Student: The target is an Arm DNA-binding domain-containing protein from Gammaproteobacteria, possibly just one domain of it, and the starting design is an 87-residue minibinder.

Target: MNSSQIKALVRAGEDVRKSVGDGLYFRIEQGTASWFVRYTYAGKRKAITLPEGYPNCSLADAKIFLQ

Starting design: MREKMVKYFEKLLRKLDRMLEENGAPKELVSIRRYQGRMLRRAKEGKVSLKKIMKYLKFLRPILGIDDEEFRILEKKYERRRRRAAQ

The two are predicted to dock like this:
Amino acid sequence: MNSSQIKALVRAGEDVRKSVGDGLYFRIEQGTASWFVRYTYAGKRKAITLPEGYPNCSLADAKIFLQ
Amino acid sequence: MREKMVKYFEKLLRKLDRMLEENGAPKELVSIRRYQGRMLRRAKEGKVSLKKIMKYLKFLRPILGIDDEEFRILEKKYERRRRRAAQ
């Protein structure tokens, strides 16, 4: 998934949840766009929302967060 | 205020290090730890706002599964400071 695809999802405005890769996900819920990370810890599947959402946190910013 | 928040941030990252040592270290959490370590360094240099530090502390709490009195006291002091500055 790339920046153009993210912009297209935002433009469409529908609720969505898409994998970006490396455990990073993009989500739109009721007009709010955010990033979350899924991981497994101690045998349990977890998810955590990043401190900043889109567009303040761009795709590139979110990837750096996970580098 | 800053000094207390930075010390607590350090404490949370030490807790995260112990968590990763105890039960394995998924690469996503390793990356998060690395990013937060860079932000802690910048915060010590005065390059991260108090608002942003508080966002990082709140972000780390659910990862660590903690709800301690020290954070509650720190958050209350931060919020009172915010309200006074807004007057």

How does the binder sit?

Tutor: Its first helix and the following loop meet target Y41 through M19 and N23. Binder P26, E28 and L29 gather around target Y39, while I32 and Y35 in the second helix lie against the target's helix at I64, F65 and L66. From the third helix, F59 rests among target I48, T49, L50, P51 and F65. Binder K27 and K55 form salt bridges with target D22 and E52, respectively. Every structure and outcome here is computed, not measured.

Student: In the first trial, would you expect binder E22->K to loosen the hold on the target?

Tutor: No, it is predicted to tighten it. Neither side chain makes lasting contact with the target from this spot in the first helix, so the contacts don't explain the gain. K22 joins the parent sequence, the best design so far, against which each trial is compared.

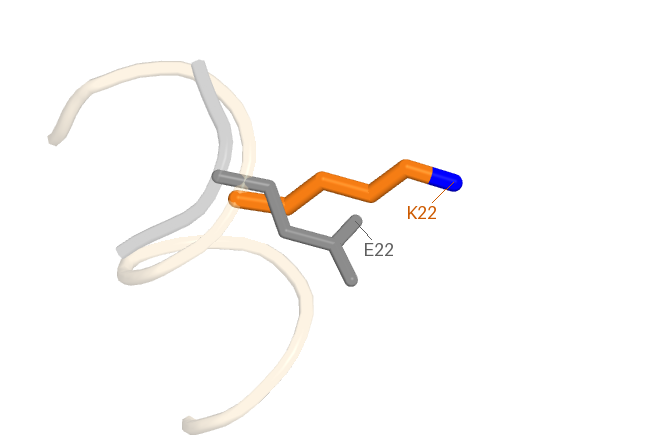
Binder E22->K, with no target residue near enough to draw; close-ups show old side chains in gray, new ones in orange and target residues in blue. Only one of the repeated predictions is pictured each time, with dashes for its possible hydrogen bonds; the text follows the consensus of the predictions, so the two can differ.

Student: Should I expect P26->F with Y35->L to leave binding intact, or change it?

Tutor: Change it, much for the worse, with no reliable complex predicted. The parent's loop proline lies against target Y39, and its Y35 covers target I64 and F65. One edit adds bulk and the other removes an aromatic ring, but this trial cannot separate their effects.

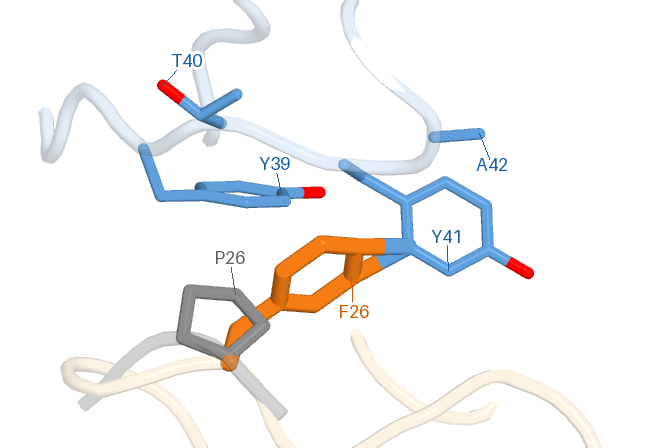
Binder P26->F beside target Y39, T40, Y41 and A42.

Student: Assess whether F59->Y damages binding.

Tutor: It does; predicted binding suffers badly, and no convincing arrangement emerges. Tyrosine adds only a hydroxyl, but the largely nonpolar patch around target I48, L50 and F65 may offer it neither room nor a hydrogen-bond partner.

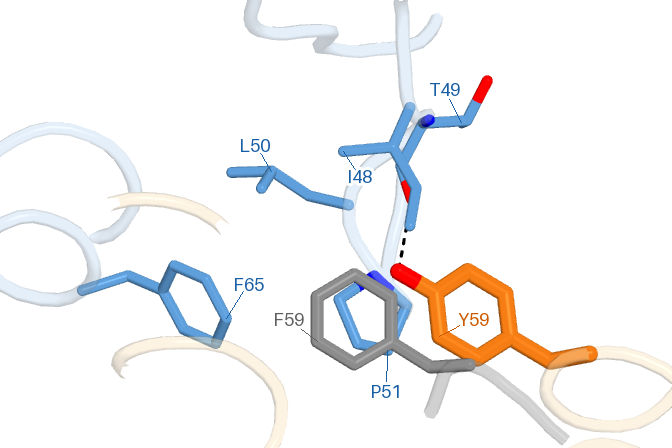
Binder F59->Y with target I48, T49, L50, P51 and F65.

Student: Consider K55->R. Does it raise, lower, or preserve binding?

Tutor: It preserves predicted binding. Arginine, like lysine, lies against target E52 and forms a salt bridge with it, so either positive side chain seems to serve. The parent sequence keeps K55.

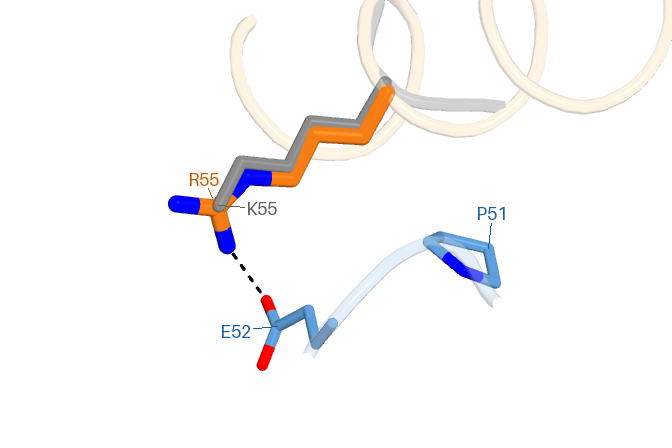
Binder K55->R near target P51 and E52.

Student: Pick the right word for the E28->V variant's binding: stronger or weaker?

Tutor: Neither; it is predicted to be about equal. Valine keeps the glutamate's contacts with target V37 and Y39 and adds L66, while binder N23 loses touch with target A42. A negative charge appears unnecessary here, though E28 stays.

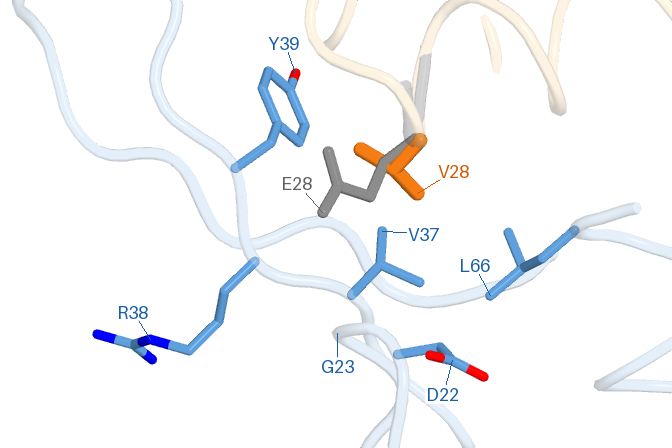
Binder E28->V with target D22, G23, V37, R38, Y39 and L66.

Student: Would you expect L29->D with F59->Y to loosen the hold?

Tutor: Yes, the predicted hold loosens sharply, leaving no trustworthy placement. Aspartate puts a charge where leucine meets target Y39. However, F59->Y is already very damaging alone, so we cannot tell what the aspartate contributes.

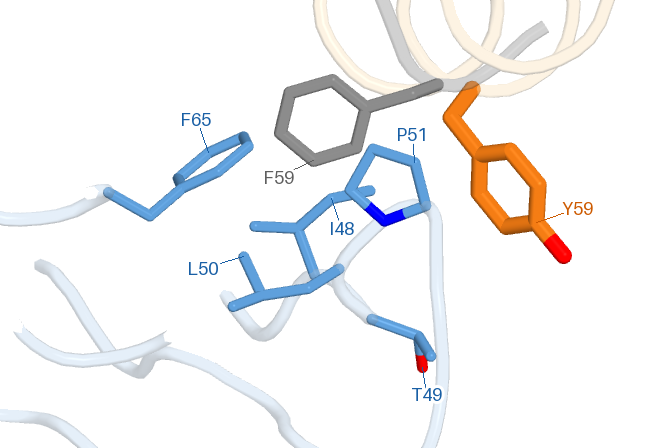
Binder F59->Y, overlaid on the parent's pose, with target I48, T49, L50, P51 and F65.

Student: Should I expect L29->K to leave binding intact, or change it?

Tutor: Change it, greatly for the worse: the prediction no longer settles on a complex. Leucine offers a branched, nonpolar surface to the ring of target Y39. Lysine probably fits less snugly and brings a charge that is costly to bury.

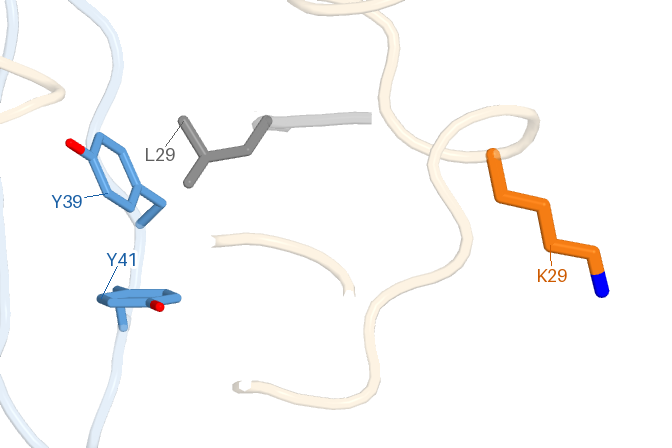
Binder L29->K, overlaid on the parent's pose, near target Y39 and Y41.

Student: Assess whether Y56->E damages binding.

Tutor: It does; modelled binding suffers. Glutamate still touches target P51 from the third helix, but binder Y35 loses its contact with target I64. Aromatic rings stack well on proline, and a charged side chain is probably a poorer substitute.

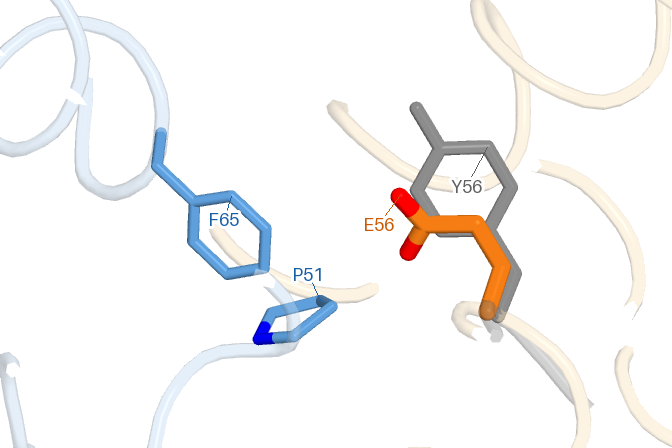
Binder Y56->E near target P51 and F65.

Student: Consider E28->D. Does it raise, lower, or preserve binding?

Tutor: It lowers predicted binding steeply, and the binder's placement becomes uncertain. The charge is unchanged, and valine is tolerated, so shortness alone is an unlikely cause. Aspartate may draw the charge too close to target V37 and Y39 while offering them little nonpolar surface.

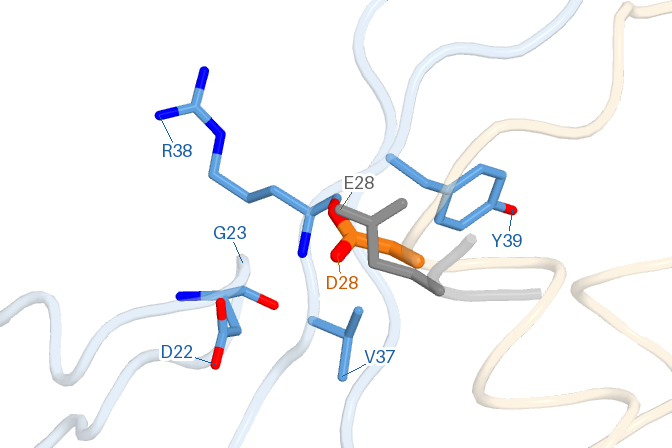
Binder E28->D with target D22, G23, V37, R38 and Y39.

Student: Pick the word for the P26->Y variant's binding: stronger or weaker?

Tutor: Much weaker in the prediction, with no dependable binding arrangement. Proline is compact and stiffens the loop against target Y39, so a large aromatic replacement may crowd that spot or relax the loop's shape. This also fits the earlier variant containing F26.

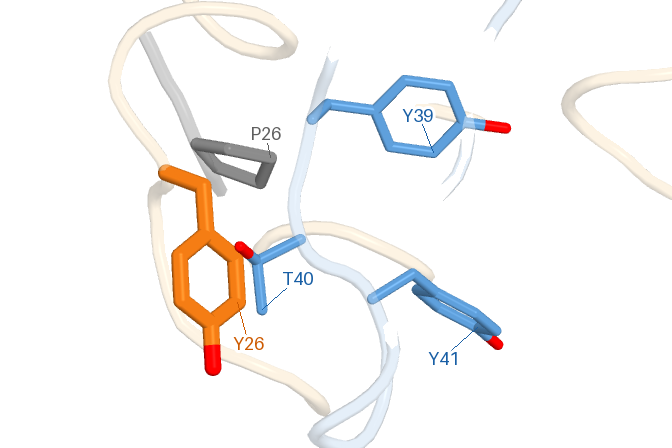
Binder P26->Y beside target Y39, T40 and Y41.

Student: Would you expect E28->Q with G65->E to loosen the hold?

Tutor: No, the predicted hold tightens. Glutamine keeps the contacts with target V37 and Y39 and adds a hydrogen bond to the backbone of target D22, which its amide can donate and a charged glutamate cannot. In a binder loop, E65 forms a salt bridge with target K46, where glycine has no stable contact. Either could account for the gain, and both enter the parent sequence.

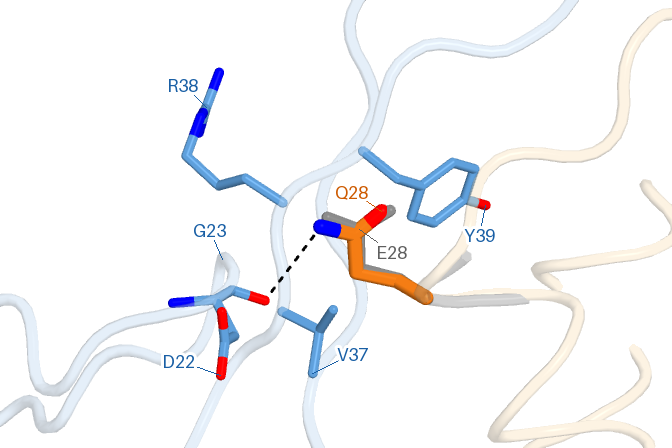
Binder E28->Q with target D22, G23, V37, R38 and Y39.

Student: Should I expect F59->M to leave binding intact, or change it?

Tutor: Change it, for the worse, by prediction. Methionine still reaches target L50, P51 and F65 but gives up I48 and T49, and binder I32 loses target F65. Being nonpolar seems insufficient; the flat ring probably fills this patch better.

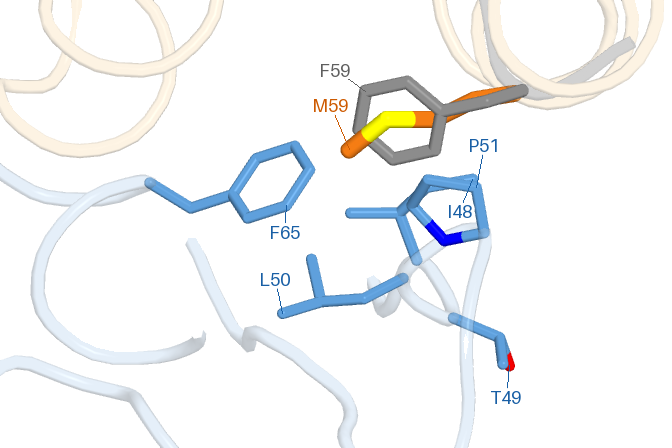
Binder F59->M with target I48, T49, L50, P51 and F65.

Student: Assess whether reverting binder position 65, E65->G, damages binding.

Tutor: It doesn't; computed binding is stable, although the salt bridge with target K46 disappears. That suggests Q28 supplies most of the pair's gain, and the bridge adds little. With no improvement, the parent sequence retains E65.

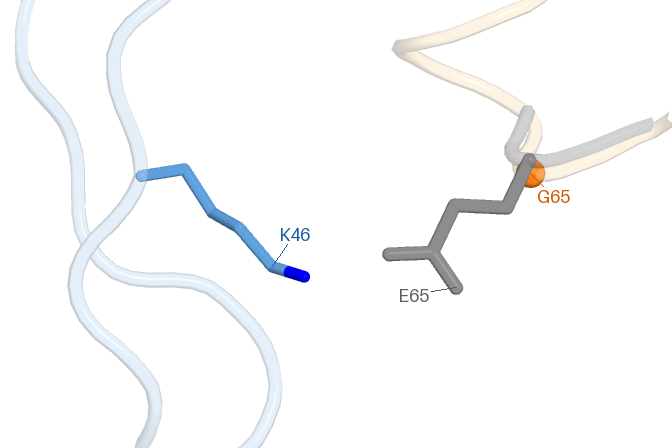
Binder E65->G near target K46.

Student: Consider L29->R. Does it raise, lower, or preserve binding?

Tutor: It lowers predicted binding drastically, leaving no credible complex. Arginine can stack on aromatic rings, yet it does not substitute for leucine against target Y39. As with lysine, a long, charged side chain seems ill-suited here.

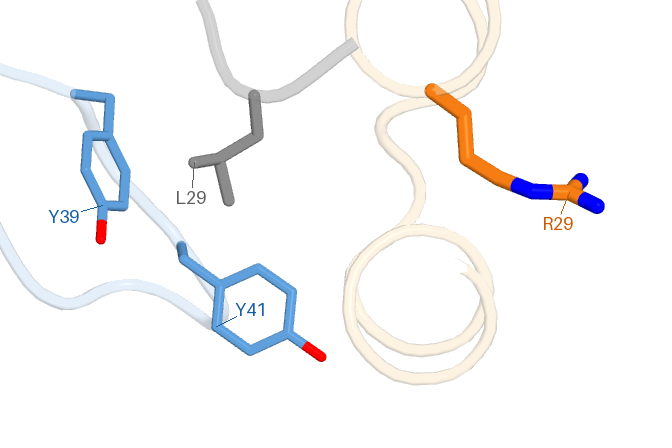
Binder L29->R, overlaid on the parent's pose, near target Y39 and Y41.

Student: Pick the word for binding with N23->I and L29->N together: stronger or weaker?

Tutor: Far weaker, as modelled, and the docking is unresolved. The parent's N23 touches target Y41 and A42 and hydrogen-bonds to Y41, which an isoleucine side chain cannot do. Meanwhile, N29 puts a polar group in leucine's place beside target Y39. Either or both could be responsible.

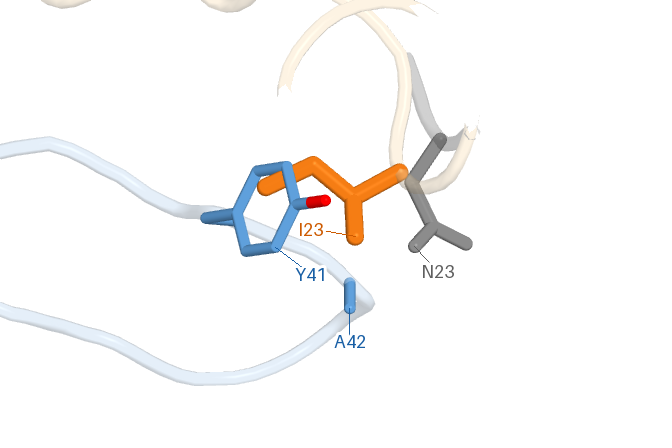
Binder N23->I, overlaid on the parent's pose, near target Y41 and A42.

Student: Would you expect Q28->E with F59->M to loosen the hold?

Tutor: Yes, the predicted hold loosens greatly. The hydrogen bond to target D22 goes, and methionine misses target T49 and L50. Binder N23 also loses target A42, and binder I32 loses target L66. The drop exceeds that of F59->M alone, again suggesting that Q28 helps.

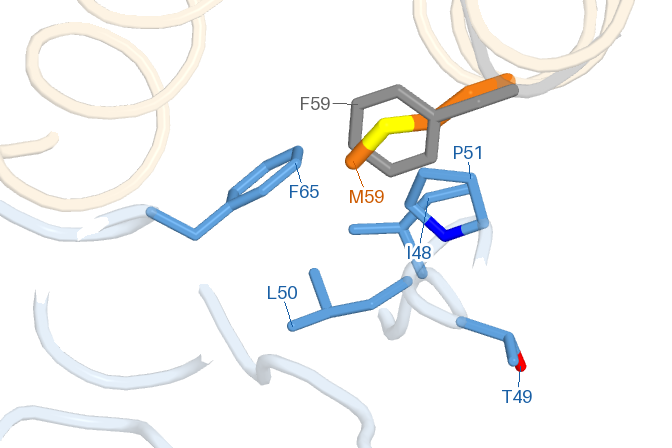
Binder F59->M with target I48, T49, L50, P51 and F65.

Student: Should I expect P62->A to leave binding intact, or change it?

Tutor: Change it, for the better, according to the prediction. Proline rests on target I48, whereas alanine only grazes it, so added contact is not the reason. Alanine may suit the third helix better, since proline lacks the backbone NH that helices use for hydrogen bonding. A62 is carried forward.

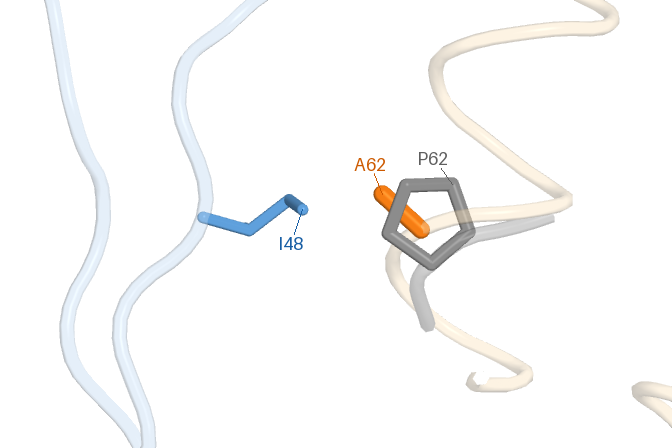
Binder P62->A near target I48.

Student: Which design comes out best overall?

Tutor: The one combining E22->K, E28->Q, P62->A and G65->E. Its predicted binding is far better than the starting design's, and its interface is modelled with confidence.

Final design: MREKMVKYFEKLLRKLDRMLEKNGAPKQLVSIRRYQGRMLRRAKEGKVSLKKIMKYLKFLRAILEIDDEEFRILEKKYERRRRRAAQ

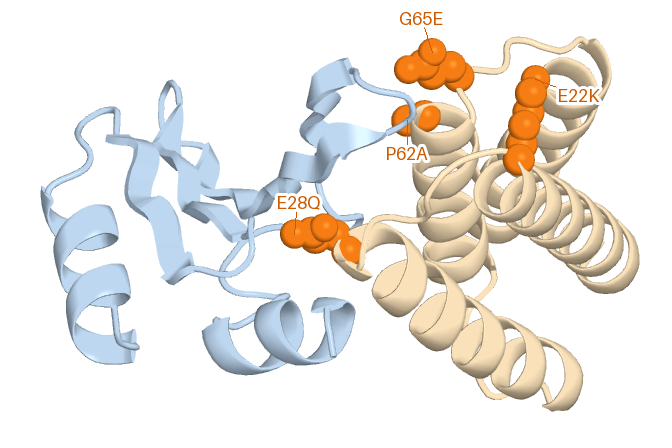
The whole final complex, with the target pale blue, the binder pale orange and side chains that differ from the start as orange spheres.

Student: So what does this target want from a binder?

Tutor: The predictions favor close nonpolar packing in two places. The patch from target I48 to P51, together with F65, prefers phenylalanine at binder 59, with tyrosine at 56 alongside. Target Y39 prefers proline at binder 26 and leucine at 29. Next to these, glutamine does best at binder 28, where it covers target V37 and Y39 and hydrogen-bonds to the backbone of target D22.

Elsewhere on the binder, lysine or arginine serves at 55, opposite target E52, while the salt bridge from 65 appears optional. Lysine at 22 and alanine at 62 are favored, possibly for indirect reasons. N23 and Y35 stay in the interface, but neither is tested alone.

The predictions argue against tyrosine or methionine at binder 59, charged side chains at 29, a bulky ring at 26, aspartate at 28 and glutamate at 56.